Mutations in a nanobody designed against a DUF3303 domain-containing protein

A phenylalanine, paired with a leucine near the end of a helix, marked the site on the target, a DUF3303 domain-containing protein from Actinomycetes. The site continued through a glycine-containing loop into a strand and included part of another helix.

Target sequence: MKSLYMTTYRYREGLREDDLRDLTKRFLEVGTSEGVVSHYERLDGRGGYLITETDADSAKTYEVTLRYAPWMDFETVPITTLEDAFPVIQRVYG

Starting nanobody sequence: DVQLQASGGGSVQAGGSLRLSCVASQNISSLNPMGWYRQVPGSQRERVALILNSYTEYAGSVEGRFTISRDNAKNSIYLQMNNLKPEDSAVYYCRASRGGSYWGQGTQVTVSS

All structures were computed, and each mutation's effect on binding was likewise calculated rather than measured. Residues were numbered sequentially along each chain, not by an antibody scheme. Each variant was made from, and compared with, the best design so far, termed the baseline. Mutations came in pairs, so outcomes applied to both together.

(1) The first variant was L31V/R98Q. Binder L31, in CDR1, had no stable contact, while R98, in CDR3, rested against target E34. The pair was predicted to be helpful and became the baseline. V31 met target V36, S38 and H39, and Q98 stayed against E34. Binder S29 and N32 gained hydrogen bonds to the target backbone, although binder R95 lost its own. The shorter valine may have let CDR1 settle against the strand.

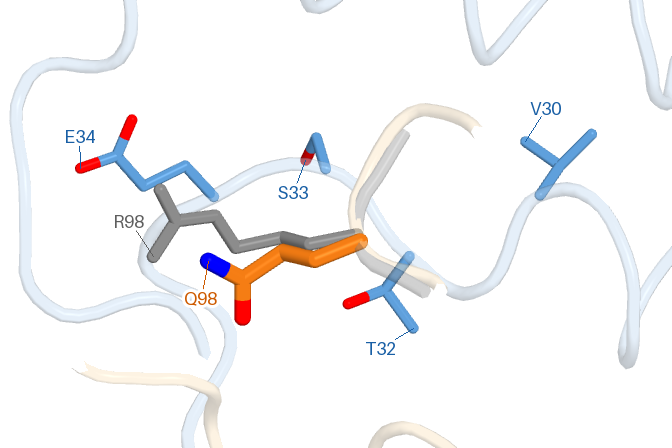
R98Q beside target V30, T32, S33 and E34, with the old side chain gray, the new one orange and target residues blue. Each close-up shows one of several predicted models, with close polar atoms joined by dashes; the text counts only contacts that most of the models share.

(2) In L52I/G99R, the original CDR2 leucine had contacted target F27, and the CDR3 glycine had formed backbone hydrogen bonds with target V30 and T32. This variant was predicted to be helpful and was carried forward. I52 only grazed target F27 and L28. R99 kept the backbone bonds, lay against target K60 and V64, and formed salt bridges with E34 and E63. Pairing with two carboxylates probably outweighed repulsion from K60.

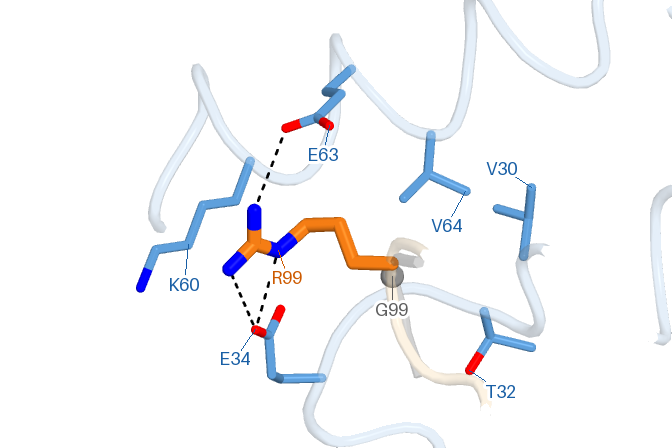
G99R with target V30, T32, E34, K60, E63 and V64.

(3) V31L/S97A restored the CDR1 leucine and altered a CDR3 serine. Binder V31 had touched target V36, S38 and H39, while S97 had contacted target V30 and hydrogen-bonded to the backbone of L28 and E29. The combination was predicted to be harmful. L31 found no lasting partner, binder S29 and N32 lost their backbone-directed bonds, and A97 had no hydroxyl to offer. Either mutation could have been responsible, and the return of binder R95's bonds did not compensate.

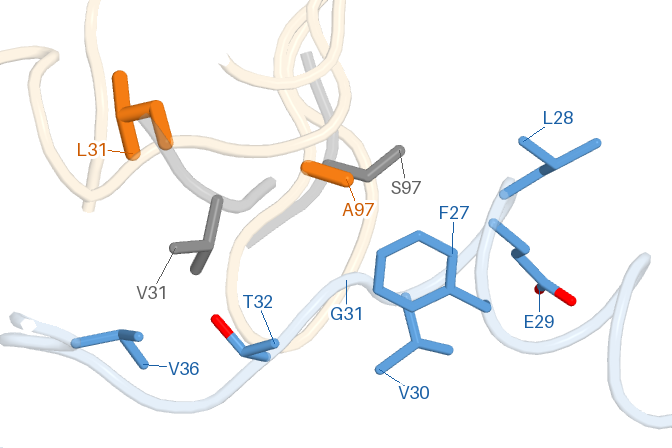
S97A and V31L with target F27, L28, E29, V30, G31, T32 and V36.

(4) S97I/Q98H replaced the serine bonded to the target's helix end and the glutamine beside target E34. It was predicted to be very harmful. No reliable complex was obtained, so new contacts could not be assigned. A branched hydrocarbon may have fitted poorly against backbone carbonyls.

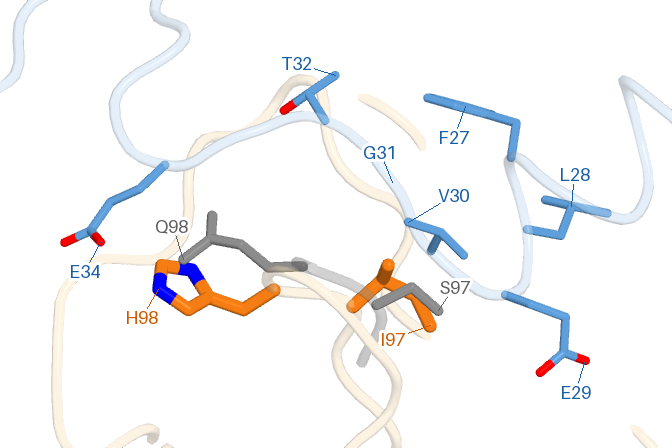
S97I and Q98H with target F27, L28, E29, V30, G31, T32 and E34.

(5) Q98N/R99D changed two CDR3 residues that had contacted target E34, the arginine also pairing with E63. The variant was predicted to be strongly harmful. N98 made a backbone bond with target V30, and D99 kept that position's backbone bonds, but the salt bridges disappeared and CDR1 lost contacts with target V36 and H39. Placing a carboxylate near E34 probably turned attraction into repulsion.

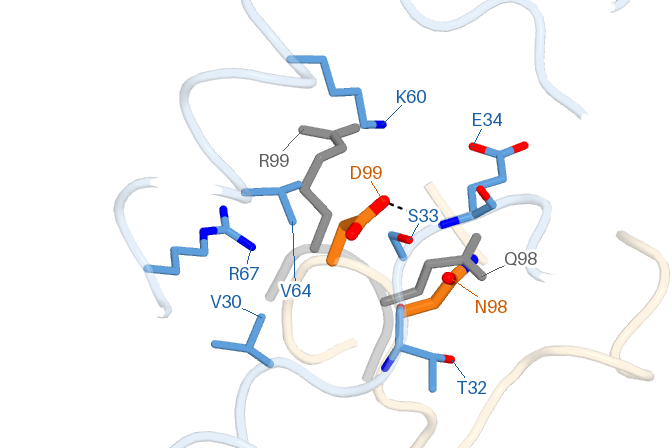
R99D and Q98N with target V30, T32, S33, E34, K60, V64 and R67.

(6) P33M/L50I addressed the hydrophobic patch, where CDR1 P33 had covered target F27 and L28 and CDR2 L50 had met L28. These mutations were predicted to be markedly harmful. M33 still reached both residues, but I50 scarcely met L28, and binder N32 and S97 lost some close contacts. The proline ring may have held CDR1 in shape, a role methionine could not fill.

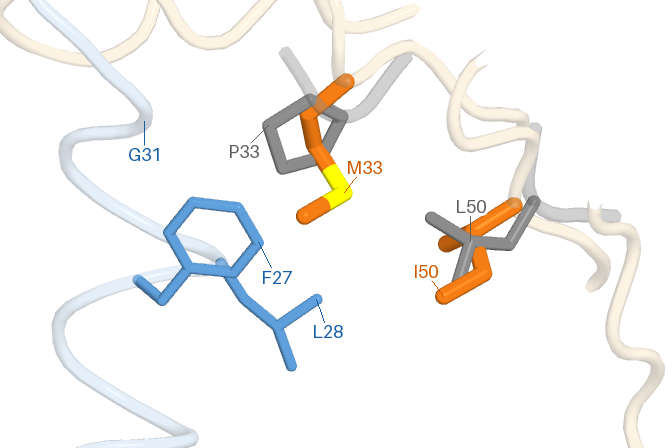
P33M and L50I with target F27, L28 and G31.

(7) R99M/S101T exchanged the arginine bridging target E34 and E63 and a CDR3 serine hydrogen-bonded to the backbone of target E29. This was predicted to be harmful. T101 preserved the serine's bonds, and M99 lay along target S33, E34, K60 and V64, while binder S97 lost its bond to E29. Methionine offered reach without charge, so the missing salt bridges were a plausible cause.

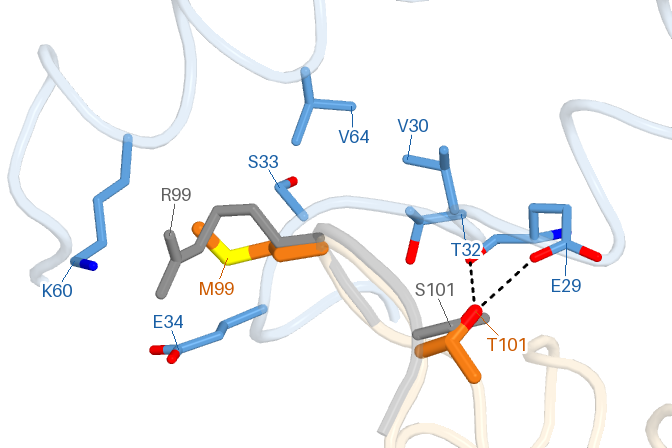
R99M and S101T with target E29, V30, T32, S33, E34, K60 and V64.

(8) Before S29T/I52A, binder S29 in CDR1 had bonded to the backbone of target V36, and I52 had only skimmed target F27 and L28. The pair was predicted to be very harmful. T29 touched target G35 and V36 without the hydrogen bond, binder V31 lost contact with V36, and A52 had no consistent partner. The added methyl may have displaced CDR1, though the loss of bulk in CDR2 could also have mattered.

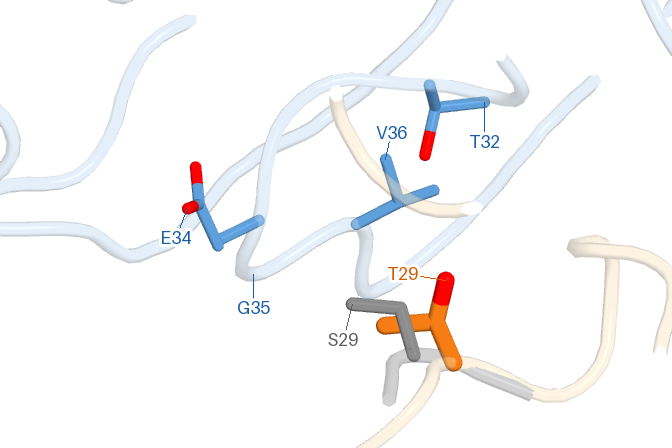
S29T with target T32, E34, G35 and V36.

(9) Q98R/S101A returned arginine to the position beside target E34 and removed the hydroxyl bonded to target E29's backbone. The change was predicted to be harmful. R98 contacted E34 without a salt bridge, and A101 lost both kinds of bond to E29. Binder R95 gained a salt bridge with E29, but binder D1 came near the like-charged E34. Weaker anchoring of CDR3 was one likely explanation.

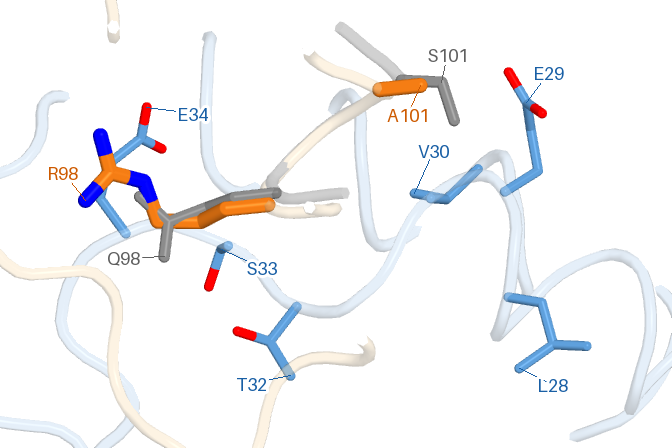
Q98R and S101A with target L28, E29, V30, T32, S33 and E34.

(10) Q26K/R99Y altered a CDR1 glutamine that had brushed target E34 and the arginine paired with E34 and E63. It was predicted to be harmful. Y99 contacted target S33, E34, K60 and V64 and bonded to the E34 backbone, while binder K26 approached target K60. Lost charge pairing and new lysine repulsion may both have contributed.

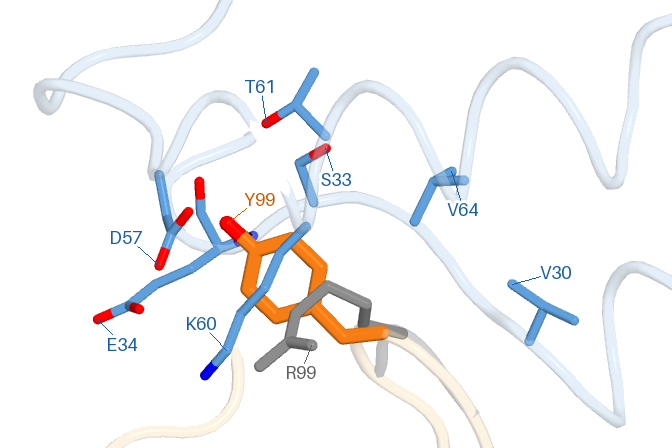
R99Y with target V30, S33, E34, D57, K60, T61 and V64.

(11) V31H/R99W put aromatic rings in place of the valine on the target strand and the arginine by the two target glutamates. These substitutions were predicted to be harmful. H31 spanned target V36 through H39, and W99 touched target S33, K60, T61 and V64. The broad contact apparently did not make up for the salt bridges.

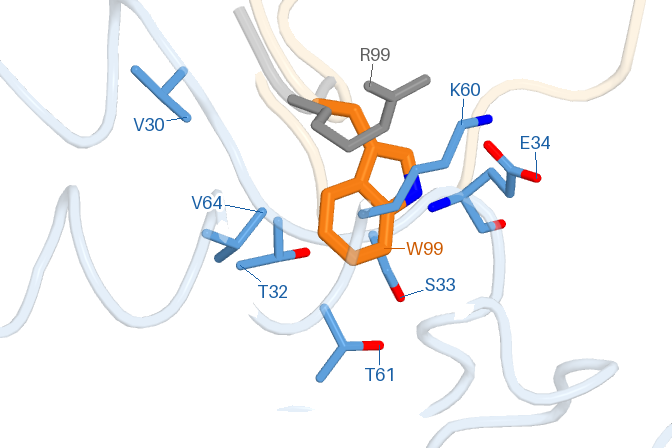
R99W with target V30, T32, S33, E34, K60, T61 and V64.

(12) S97R/G100S enlarged two CDR3 residues that had bonded to the target backbone, the serine at L28 and E29 and the glycine at V30. The variant was predicted to be severely harmful. Its docking was too uncertain to describe. The loop may have lacked room for arginine, or needed glycine's conformational freedom.

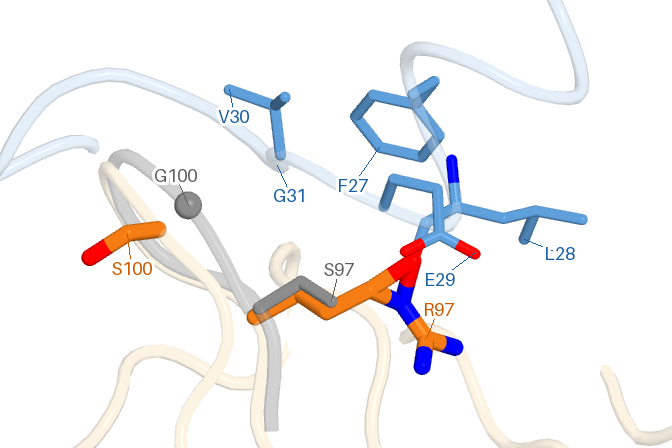
S97R and G100S with target F27, L28, E29, V30 and G31.

(13) R95E/R99S removed two CDR3 arginines, one lightly touching target L28 and E29, the other paired with target E34 and E63. Together they were predicted to be harmful. E95 remained marginal, and S99 retained only the backbone bonds to target V30 and T32. Serine was presumably too short, as well as uncharged, to engage the glutamates.

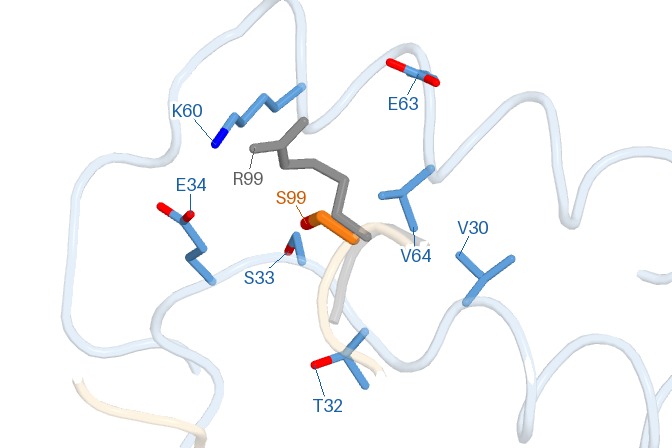
R99S with target V30, T32, S33, E34, K60, E63 and V64.

(14) V31L/R99G restored two starting residues, giving up the valine against target V36, S38 and H39 and the salt-bridging arginine. The reversion was predicted to be strongly harmful. G99 kept only its backbone bonds, and L31 again lacked a stable contact. As in variant 3, binder S29 and N32 lost hydrogen bonds, suggesting that leucine unsettled the surrounding loop.

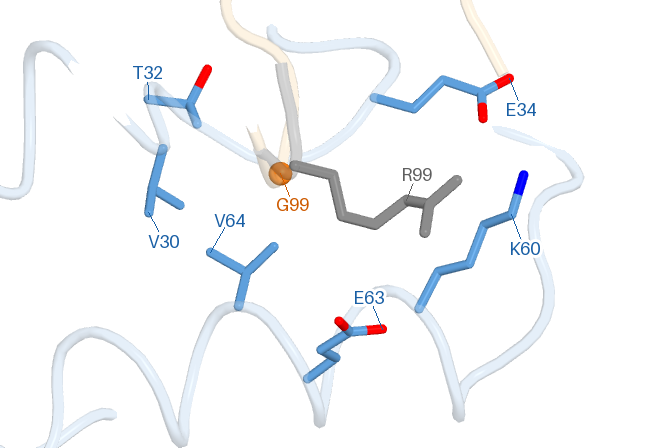
R99G with target V30, T32, E34, K60, E63 and V64.

(15) In L50I/S97N, the leucine had rested on target L28, and the serine had touched target V30 while bonding to the L28 and E29 backbone. This pair was predicted to be harmful. N97 kept those bonds but not the V30 contact, binder S101 lost its backbone-to-backbone bond with target E29, and I50 again made little contact. Both replacements preserved the chemistry but probably fitted less closely.

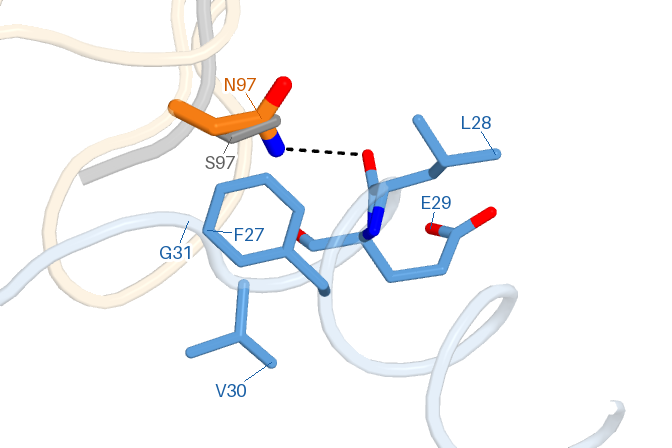
S97N with target F27, L28, E29, V30 and G31.

(16) Q26R/V31Q changed the CDR1 glutamine at the fringe of target E34 and the valine against target V36, S38 and H39. It was predicted to be harmless, with no clear gain, so the baseline stood. R26 had no stable partner, while Q31 contacted target V36 and V37. Position 31 thus seemed to tolerate a polar residue that stayed on the strand.

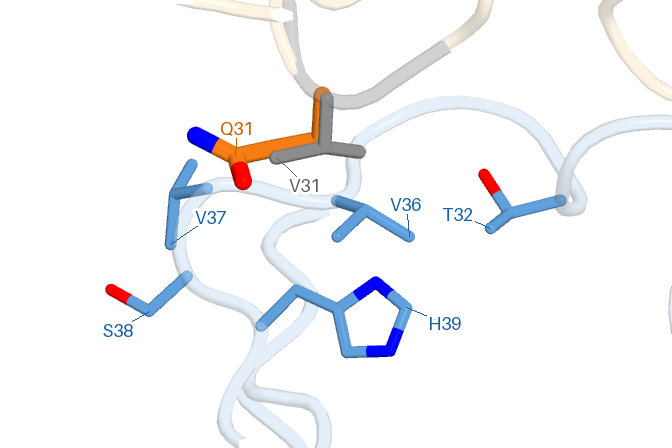
V31Q with target T32, V36, V37, S38 and H39.

(17) P33F/S101N replaced the proline over target F27 and L28 and the serine bonded to target E29. The mutations were predicted to be highly harmful. No dependable binding mode emerged, leaving the cause unresolved, although both larger side chains could have crowded the interface.

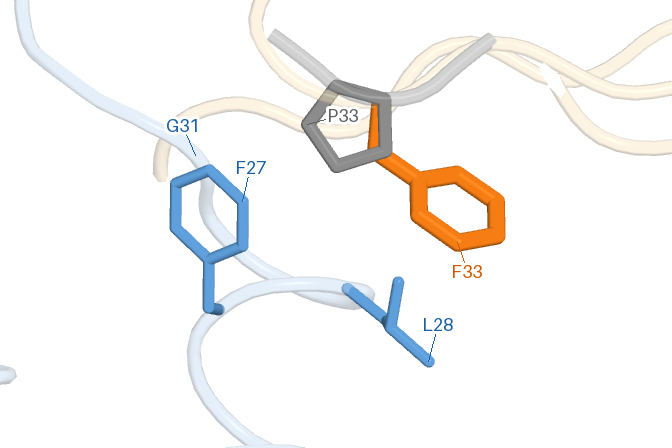
P33F with target F27, L28 and G31, the variant superimposed on the baseline's pose.

The best design overall was variant 2, carrying L31V/L52I/R98Q/G99R. It was predicted to bind far better than the starting nanobody, with moderate confidence in the modelled interface.

Final nanobody sequence: DVQLQASGGGSVQAGGSLRLSCVASQNISSVNPMGWYRQVPGSQRERVALIINSYTEYAGSVEGRFTISRDNAKNSIYLQMNNLKPEDSAVYYCRASQRGSYWGQGTQVTVSS

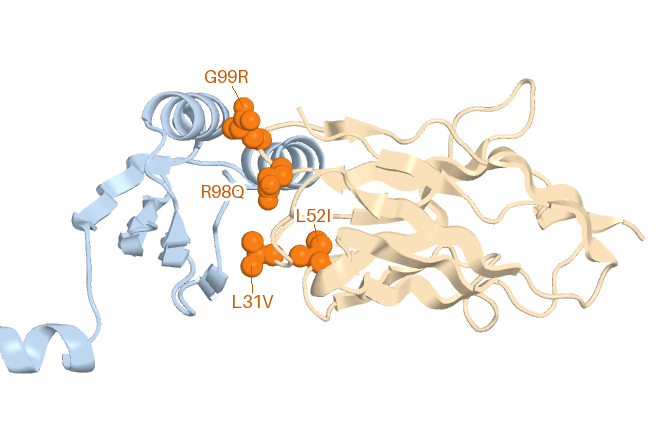
The final complex, with the target pale blue, the binder pale orange and side chains differing from the start as orange spheres.

The predictions favored a binder that hydrogen-bonded to the exposed backbone from target L28 to T32, using small CDR3 residues at S97, G100 and S101. They favored a long, positive side chain at binder position 99, where arginine reached target E34 and E63. Every variant with a neutral or acidic replacement there fared worse, although each carried a second mutation. Binder P33 and L50 suited the hydrophobic patch at target F27 and L28. Along the target loop and strand, binder S29 and N32 supplied hydrogen bonds, with valine or glutamine at position 31 resting on target V36. The changes to avoid, by these predictions, were leucine at binder position 31, an acid at 99, bulkier residues at 33, 97, 100 or 101, and loss of the serine hydroxyls that bonded to the target backbone.